# Designing a minibinder against a bacterial cytoplasmic protein

The target is a cytoplasmic protein from bacteria, or possibly one domain of it.

Target sequence: MEALFDPRDLLELAAARMPFGKYRGWLLIDLPEPYVVWFARQGFPEGKLGRMLQALYEIKANGLEALFDPLREPFRPHEKRR

Starting binder sequence: MYSEEEKKEIEKLVKKAFDLVADIVKNSSLETIIIASKIFFAIALFFYKDDLEKFEKVINKLFELLRKLGKYEALKELKEYYKKTMQ

This is the structural model for those sequences.
């Protein structure tokens, strides 16, 4: 599957929250993998939310979550310099 | 606008991300390399959107890494992606 990422959607993904459903209000990046996989099988929502969920699915499927950490905002209280 | 201390921390974060991508380029499939590289573009955009010179520098470091390691199909696809999305 060819994935097309807009970098601006990736930046928004880092702070976005699920607007509906079982996990309403959860950060998208904290959604359980089975739930994200369910969207992949049923179809992602239209628009930006759908693109962010698809990107999240591909990040998880490729084991790239650690690379995404810098996008969770620098200088958060619990982050260390590295 | 970032302070000098924040700029130093940003450089460390970007370097850490680049080092992770370099490991991925050496050890992963084409699909994974492309996705990791696109995430790196977003990281570069987030931290360097107001500093075009540094932004282009770190992007070009990624392209050179791909070229140096012989990842020519990934390099070709990512240059087209960059052109279409970041102009």
């Amino acid at each position: 599957m060819e994935a097309l990422f807009d970098p601006r959607d990736l930046l928004e993904l880092a702070a976005a929250r699920m607007p509906f459903g079982k996990y309403r209000g959860w950060l998208l990046i904290d959604l359980p993998e089975p739930y994200v996989v369910w969207f992949a099988r049923q179809g992602f929502p239209e628009g930006k939310l759908g693109r962010m969920l698809q990107a999240l699915y591909e990040i998880k499927a490729n084991g790239l979550e650690a690379l995404f950490d810098p996008l969770r905002e620098p200088f958060r209280p619990h982050e260390k310099r590295r | 606008m970032y302070s000098e201390e924040e700029k130093k921390e940003i450089e460390k974060l970007v370097k850490k991300a680049f080092d992770l991508v370099a490991d991925i380029v050496k050890n992963s499939s084409l699909e994974t390399i492309i996705i990791a590289s696109k995430i790196f573009f977003a990281i570069a955009l987030f931290f360097y959107k107001d500093d075009l010179e540094k932004f282009e520098k770190v992007i070009n470091k990624l392209f050179e890494l791909l070229r140096k390691l012989g990842k020519y199909e990934a390099l070709k696809e990512l240059k087209e992606y960059y052109k279409k999305t970041m102009q």

All structures here are modeled, and every effect on binding is a prediction drawn from them, not a measurement.

## Around the target's P74 and P7

What does F46Y do to the starting binder's affinity? It leaves predicted affinity about unchanged, so the start remains the current lead. On binder helix 2, F46 rests against target L11, L71 and P74. Tyrosine keeps both leucines but trades P74 for a hydrogen bond to the backbone of target F75, apparently an even exchange.

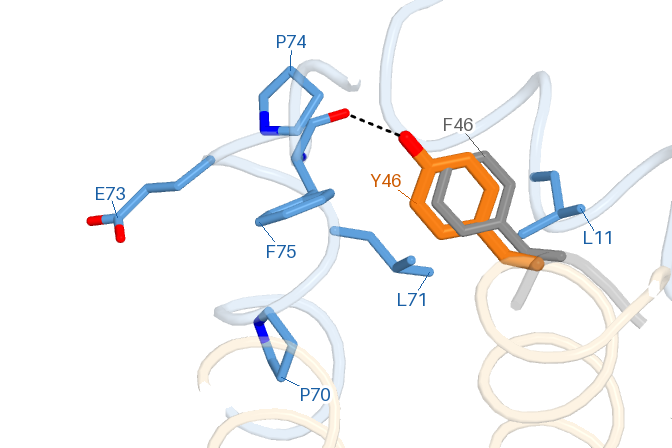
F46Y, with the old side chain in gray, the new one in orange, and target residues including L11, L71, P74 and F75 in blue. These views use one predicted model apiece and draw its polar contacts as dashes; the text counts only contacts that most of the models share.

Would ordering F47L give a better binder? No, the prediction is a worse one. The ring of binder F47 lies against target P74, while leucine finds no lasting partner. Aromatic rings stack well on proline, and contacts gained elsewhere evidently do not make up for the loss.

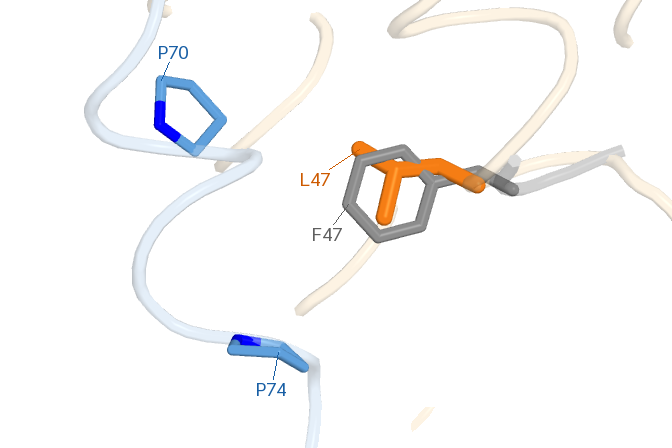
F47L beside target P70 and P74.

Is the M86I variant stronger than the current lead? No, it is modeled as about equivalent and is not kept. M86, on binder helix 4, touches target P7 and isoleucine does not, which suggests that this contact is dispensable.

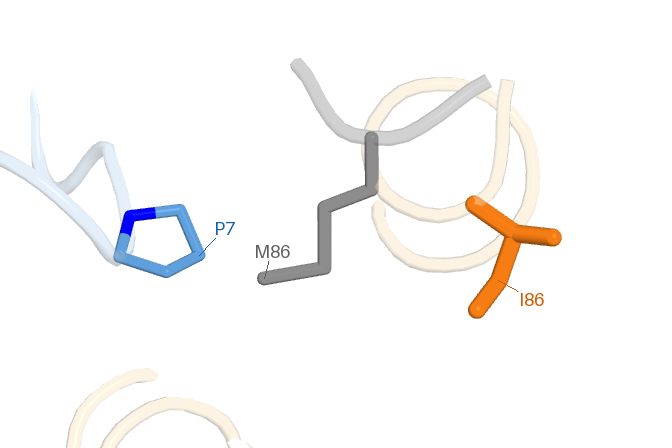
M86I beside target P7.

## The target's helical face and F5 loop

Is the binder improved by E31L? It appears not; predicted binding worsens. E31, on binder helix 2, only grazes target N62, and leucine makes no consistent contact. This polar edge may offer a hydrophobic side chain nowhere to bury itself.

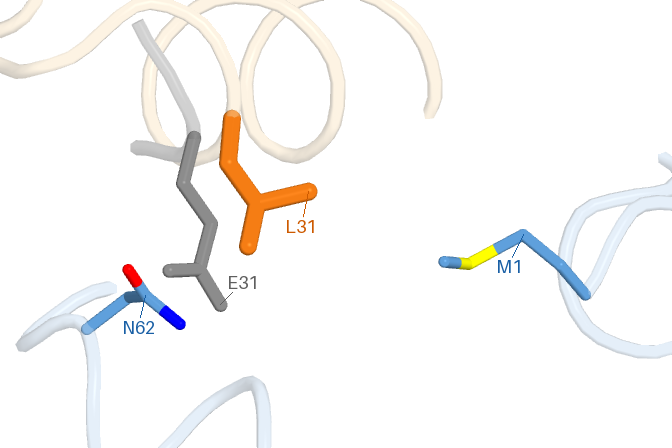
E31L near target M1 and N62.

What does L13Q/A17N/I39F do to affinity? It lowers predicted affinity sharply, and the binder can no longer be placed reliably on the target. Before the change, L13 and A17 on binder helix 1 sit at the fringe, while I39 on helix 2 nestles among target I59, L64, L67 and F68. Phenylalanine might crowd that pocket, but any of these substitutions could be responsible.

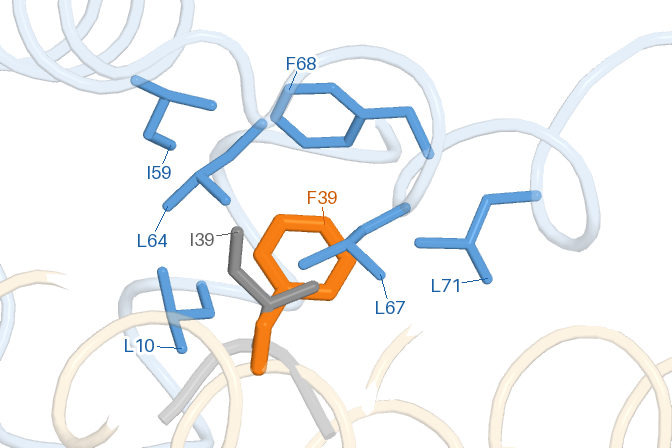
I39F among target L10, I59, L64, L67, F68 and L71.

Would ordering K38I give a better binder? No, an equivalent one is expected, and K38 stays. On binder helix 2, lysine already leans on target F5, presumably with its hydrocarbon stem. Isoleucine keeps F5 and adds target L4, but the extra hydrophobic contact brings no clear gain.

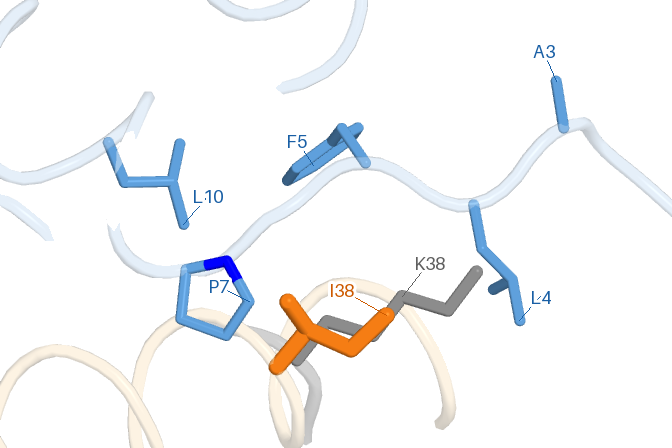
K38I near target L4, F5, P7 and L10.

Is the L20Q variant stronger than the current lead? Yes, it is predicted to be stronger and becomes the lead. At position 20 of binder helix 1, both leucine and glutamine meet target L67, so the contacts do not explain the gain. Perhaps the site is partly exposed, suiting a stem that covers L67 and an amide tip that faces water.

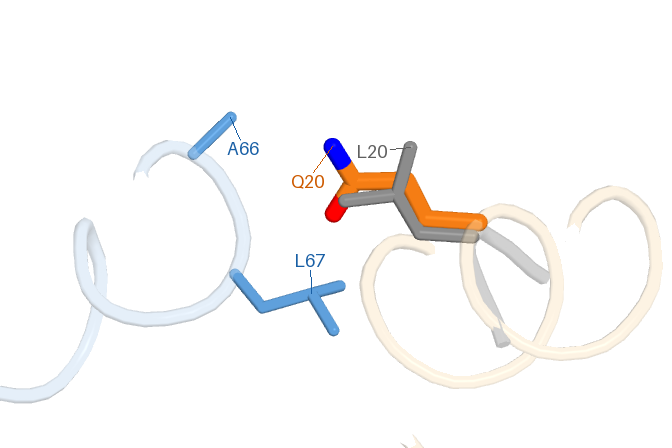
L20Q beside target A66 and L67.

## The rim and the central pocket

Is the binder improved by M86A? It appears not; modeled binding worsens. Alanine gives up the contact with target P7, and a backbone hydrogen bond between binder T85 and target R8 also disappears. Isoleucine lost P7 without a penalty, so that loss alone is an unlikely cause. Some bulk at this end of helix 4 may help.

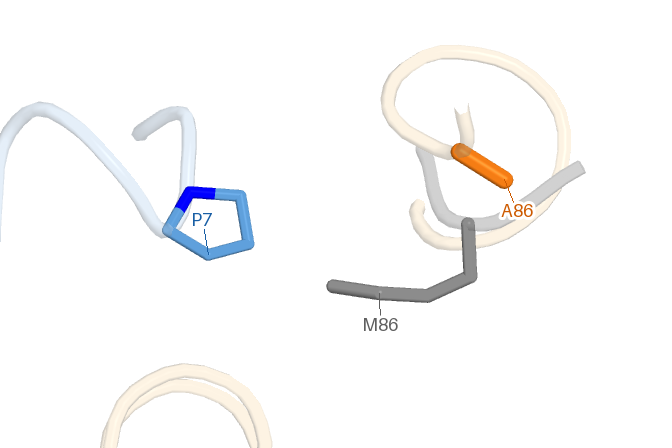
M86A beside target P7.

What does E31A/I39L/Y81I do to affinity? It lowers predicted affinity. Binder A31 removes a negative charge near target E58, and L39 exchanges target L64 for L10. On binder helix 4, I81 retains target P7 but loses tyrosine's contacts with F5 and D6, including its hydrogen bond to the F5 backbone. That loss is a plausible cost, though the round cannot separate the substitutions.

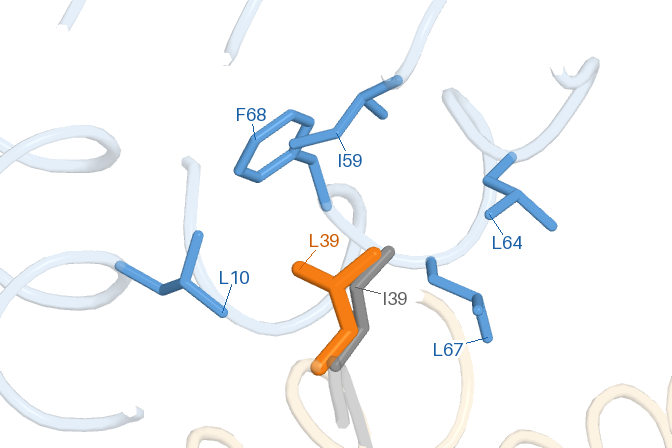
I39L among target L10, I59, L64, L67 and F68.

Would ordering E31K give a better binder? No, a worse one is predicted. Binder E31 sits near the like charge of target E58, and lysine turns this into a salt bridge, while binder T85 loses target P7. The local contacts do not account for the decline. Since leucine also fares worse, glutamate may contribute something else, such as stabilizing the start of its helix.

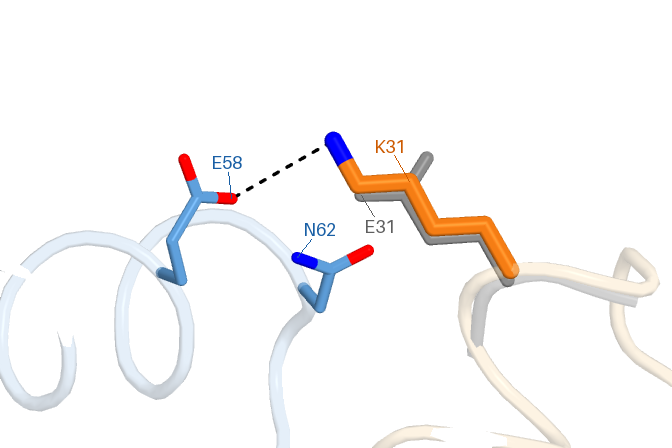
E31K near target E58 and N62.

Is the F47V variant stronger than the current lead? No, it is computed to be weaker. In this lead, binder F47 reaches target P70 and F75, and valine holds neither. Together with F47L, this suggests that the position needs the reach and flat face of a ring.

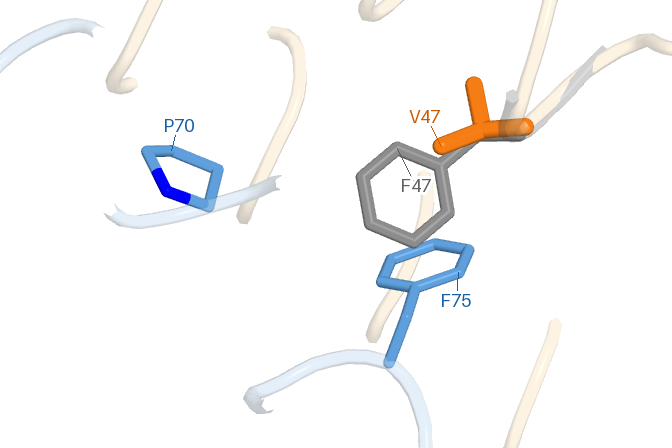
F47V near target P70 and F75.

## Along the target's L64 to L71

Is the binder improved by A17L? It appears so in the model, and the variant becomes the current lead. Alanine on binder helix 1 only brushes target L67, whereas leucine settles against it, probably filling spare room over a hydrophobic surface. Binder F47 also gains target L71, although L45, T85 and M86 of the binder lose contacts.

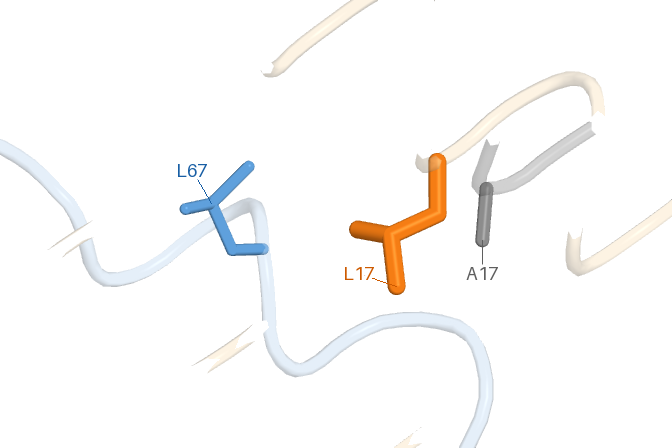
A17L beside target L67.

What does I43V do to affinity? It lowers predicted affinity. I43, on binder helix 2, bears on target L71; valine keeps that partner and even adds P70. However, binder Y2, A42 and F47 lose their contacts with target F75, P7 and L71, respectively. Removing one carbon may loosen the surrounding fit.

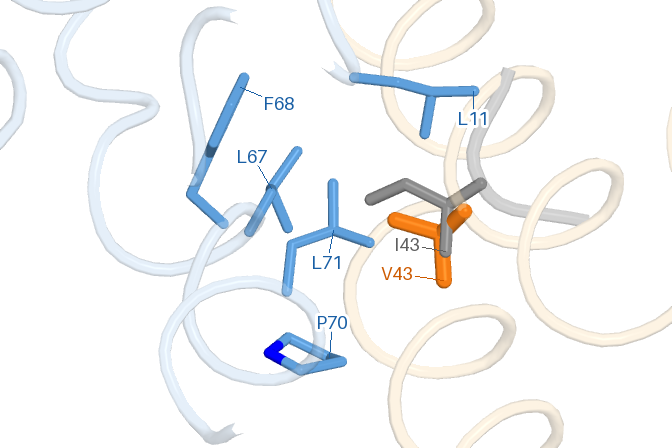
I43V among target L11, L67, F68, P70 and L71.

Would ordering I24T give a better binder? No, a far worse one is expected. I24, on binder helix 1, covers target L64 and L67, while threonine only skims L64. The likely cost is both lost hydrophobic contact and a hydroxyl placed against a nonpolar patch.

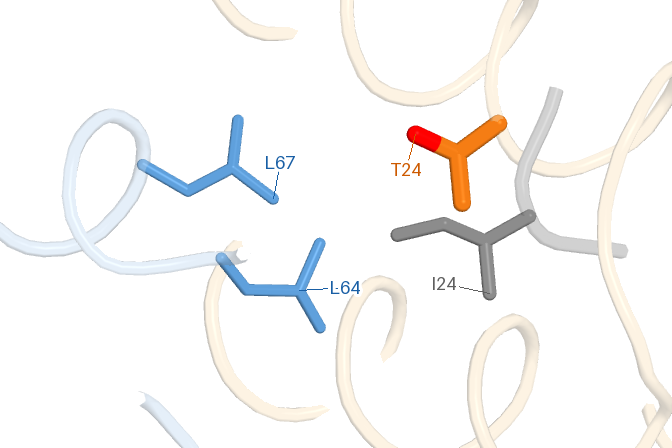
I24T beside target L64 and L67.

Is the Q20L variant stronger than the current lead? No, it is predicted to be far weaker. The restored leucine keeps target L67 and adds P70, but binder Y2, V21 and I39 lose target F75, L67 and L64, respectively. With L17 now nearby, another leucine may shift how helix 1 sits. The exchange favors glutamine in both directions.

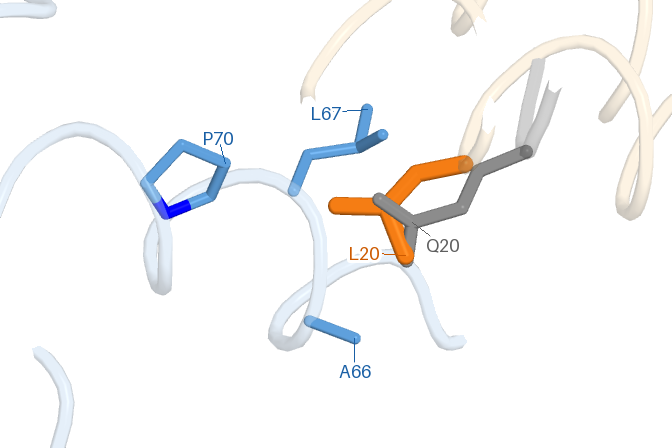
Q20L near target A66, L67 and P70.

## Near the target's N62, P7 and F5

Is the binder improved by S3T/L13N/T32A? It appears so; predicted binding strengthens, and this becomes the current lead. Binder position 3, in a loop, stays clear of the target, and N13 only grazes target P70 and F75, where leucine rested on P70. On helix 2, A32 still touches target N62 but loses threonine's hydrogen bond to it and its contact with L64, while binder E31 gains N62. These mostly lighter contacts do not explain the gain, and no single substitution can be credited.

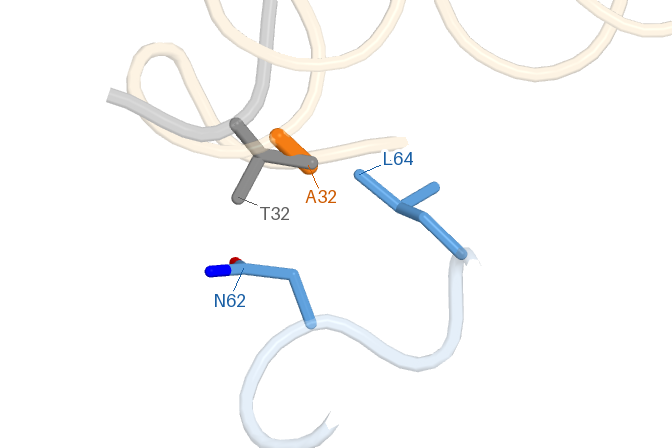
T32A beside target N62 and L64.

What does F41I do to affinity? It raises predicted affinity, and the substitution joins the lead. On binder helix 2, F41 has no regular target partner, and isoleucine only just reaches target P7. The benefit may be indirect, with a smaller side chain letting the helices settle: binder I35 gains target E58, and M86 regains P7.

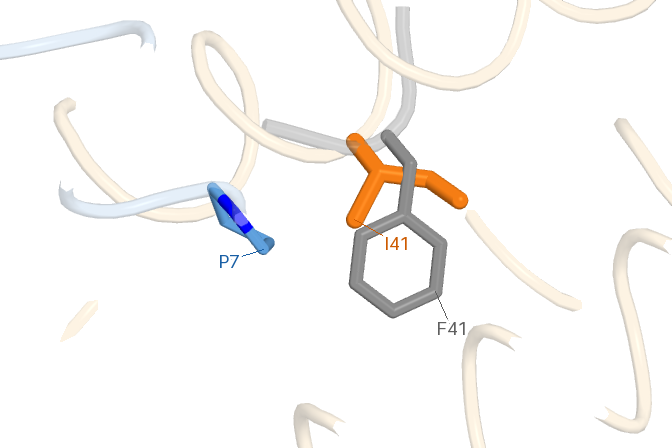
F41I beside target P7.

Would ordering K38M give a better binder? No, the model predicts a worse one, so K38 stays. Methionine still meets target F5, but the contacts just gained by binder I35 and M86 vanish, and binder E31 again approaches the like charge of target E58. Isoleucine was tolerated in an earlier lead, so these shifts seem a likelier cause than the missing positive charge alone.

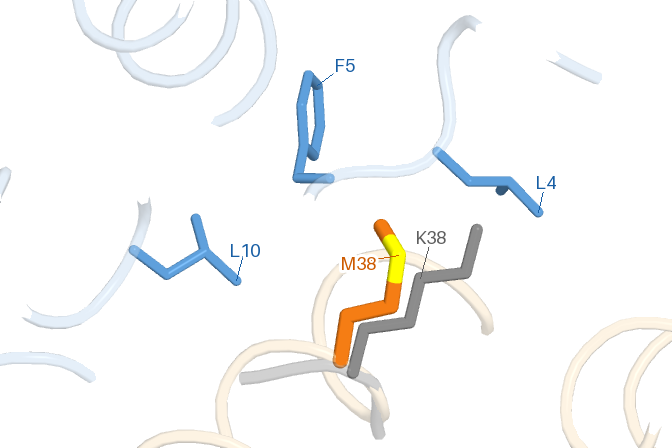
K38M near target L4, F5 and L10.

## What this target wants

The best design carries S3T/L13N/A17L/L20Q/T32A/F41I. It is predicted to bind far better than the start, with a confidently modeled interface.

Final binder sequence: MYTEEEKKEIEKNVKKLFDQVADIVKNSSLEAIIIASKIFIAIALFFYKDDLEKFEKVINKLFELLRKLGKYEALKELKEYYKKTMQ

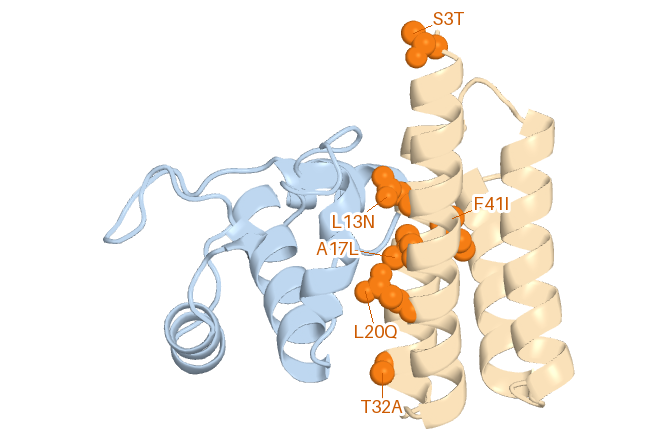
The final complex, with the target in pale blue, the binder in pale orange, and side chains that differ from the start as orange spheres.

The predictions favor close hydrophobic cover of target L64, L67 and L71, supplied by binder L17, I24, I39 and I43. Shrinking position 43 or making position 24 smaller and polar is disfavored. I39 is replaced only in combinations, both predicted to be worse, so keeping it is a precaution.

Toward the target's P70 to F75 stretch, the models favor an aromatic ring at binder position 47 and accept either phenylalanine or tyrosine at 46. Around target F5 and P7, they support keeping binder K38, using isoleucine at 41, and avoiding alanine at 86. Binder Y81 anchors the target F5 backbone, though its value is never tested alone.

At the edges, the predictions favor glutamine at binder position 20 and glutamate at 31, which hydrogen bonds to target N62 in the final design. Leucine is best avoided at both, as is lysine at 31, despite its salt bridge. Added contacts count for little in these models unless the rest of the interface keeps its fit.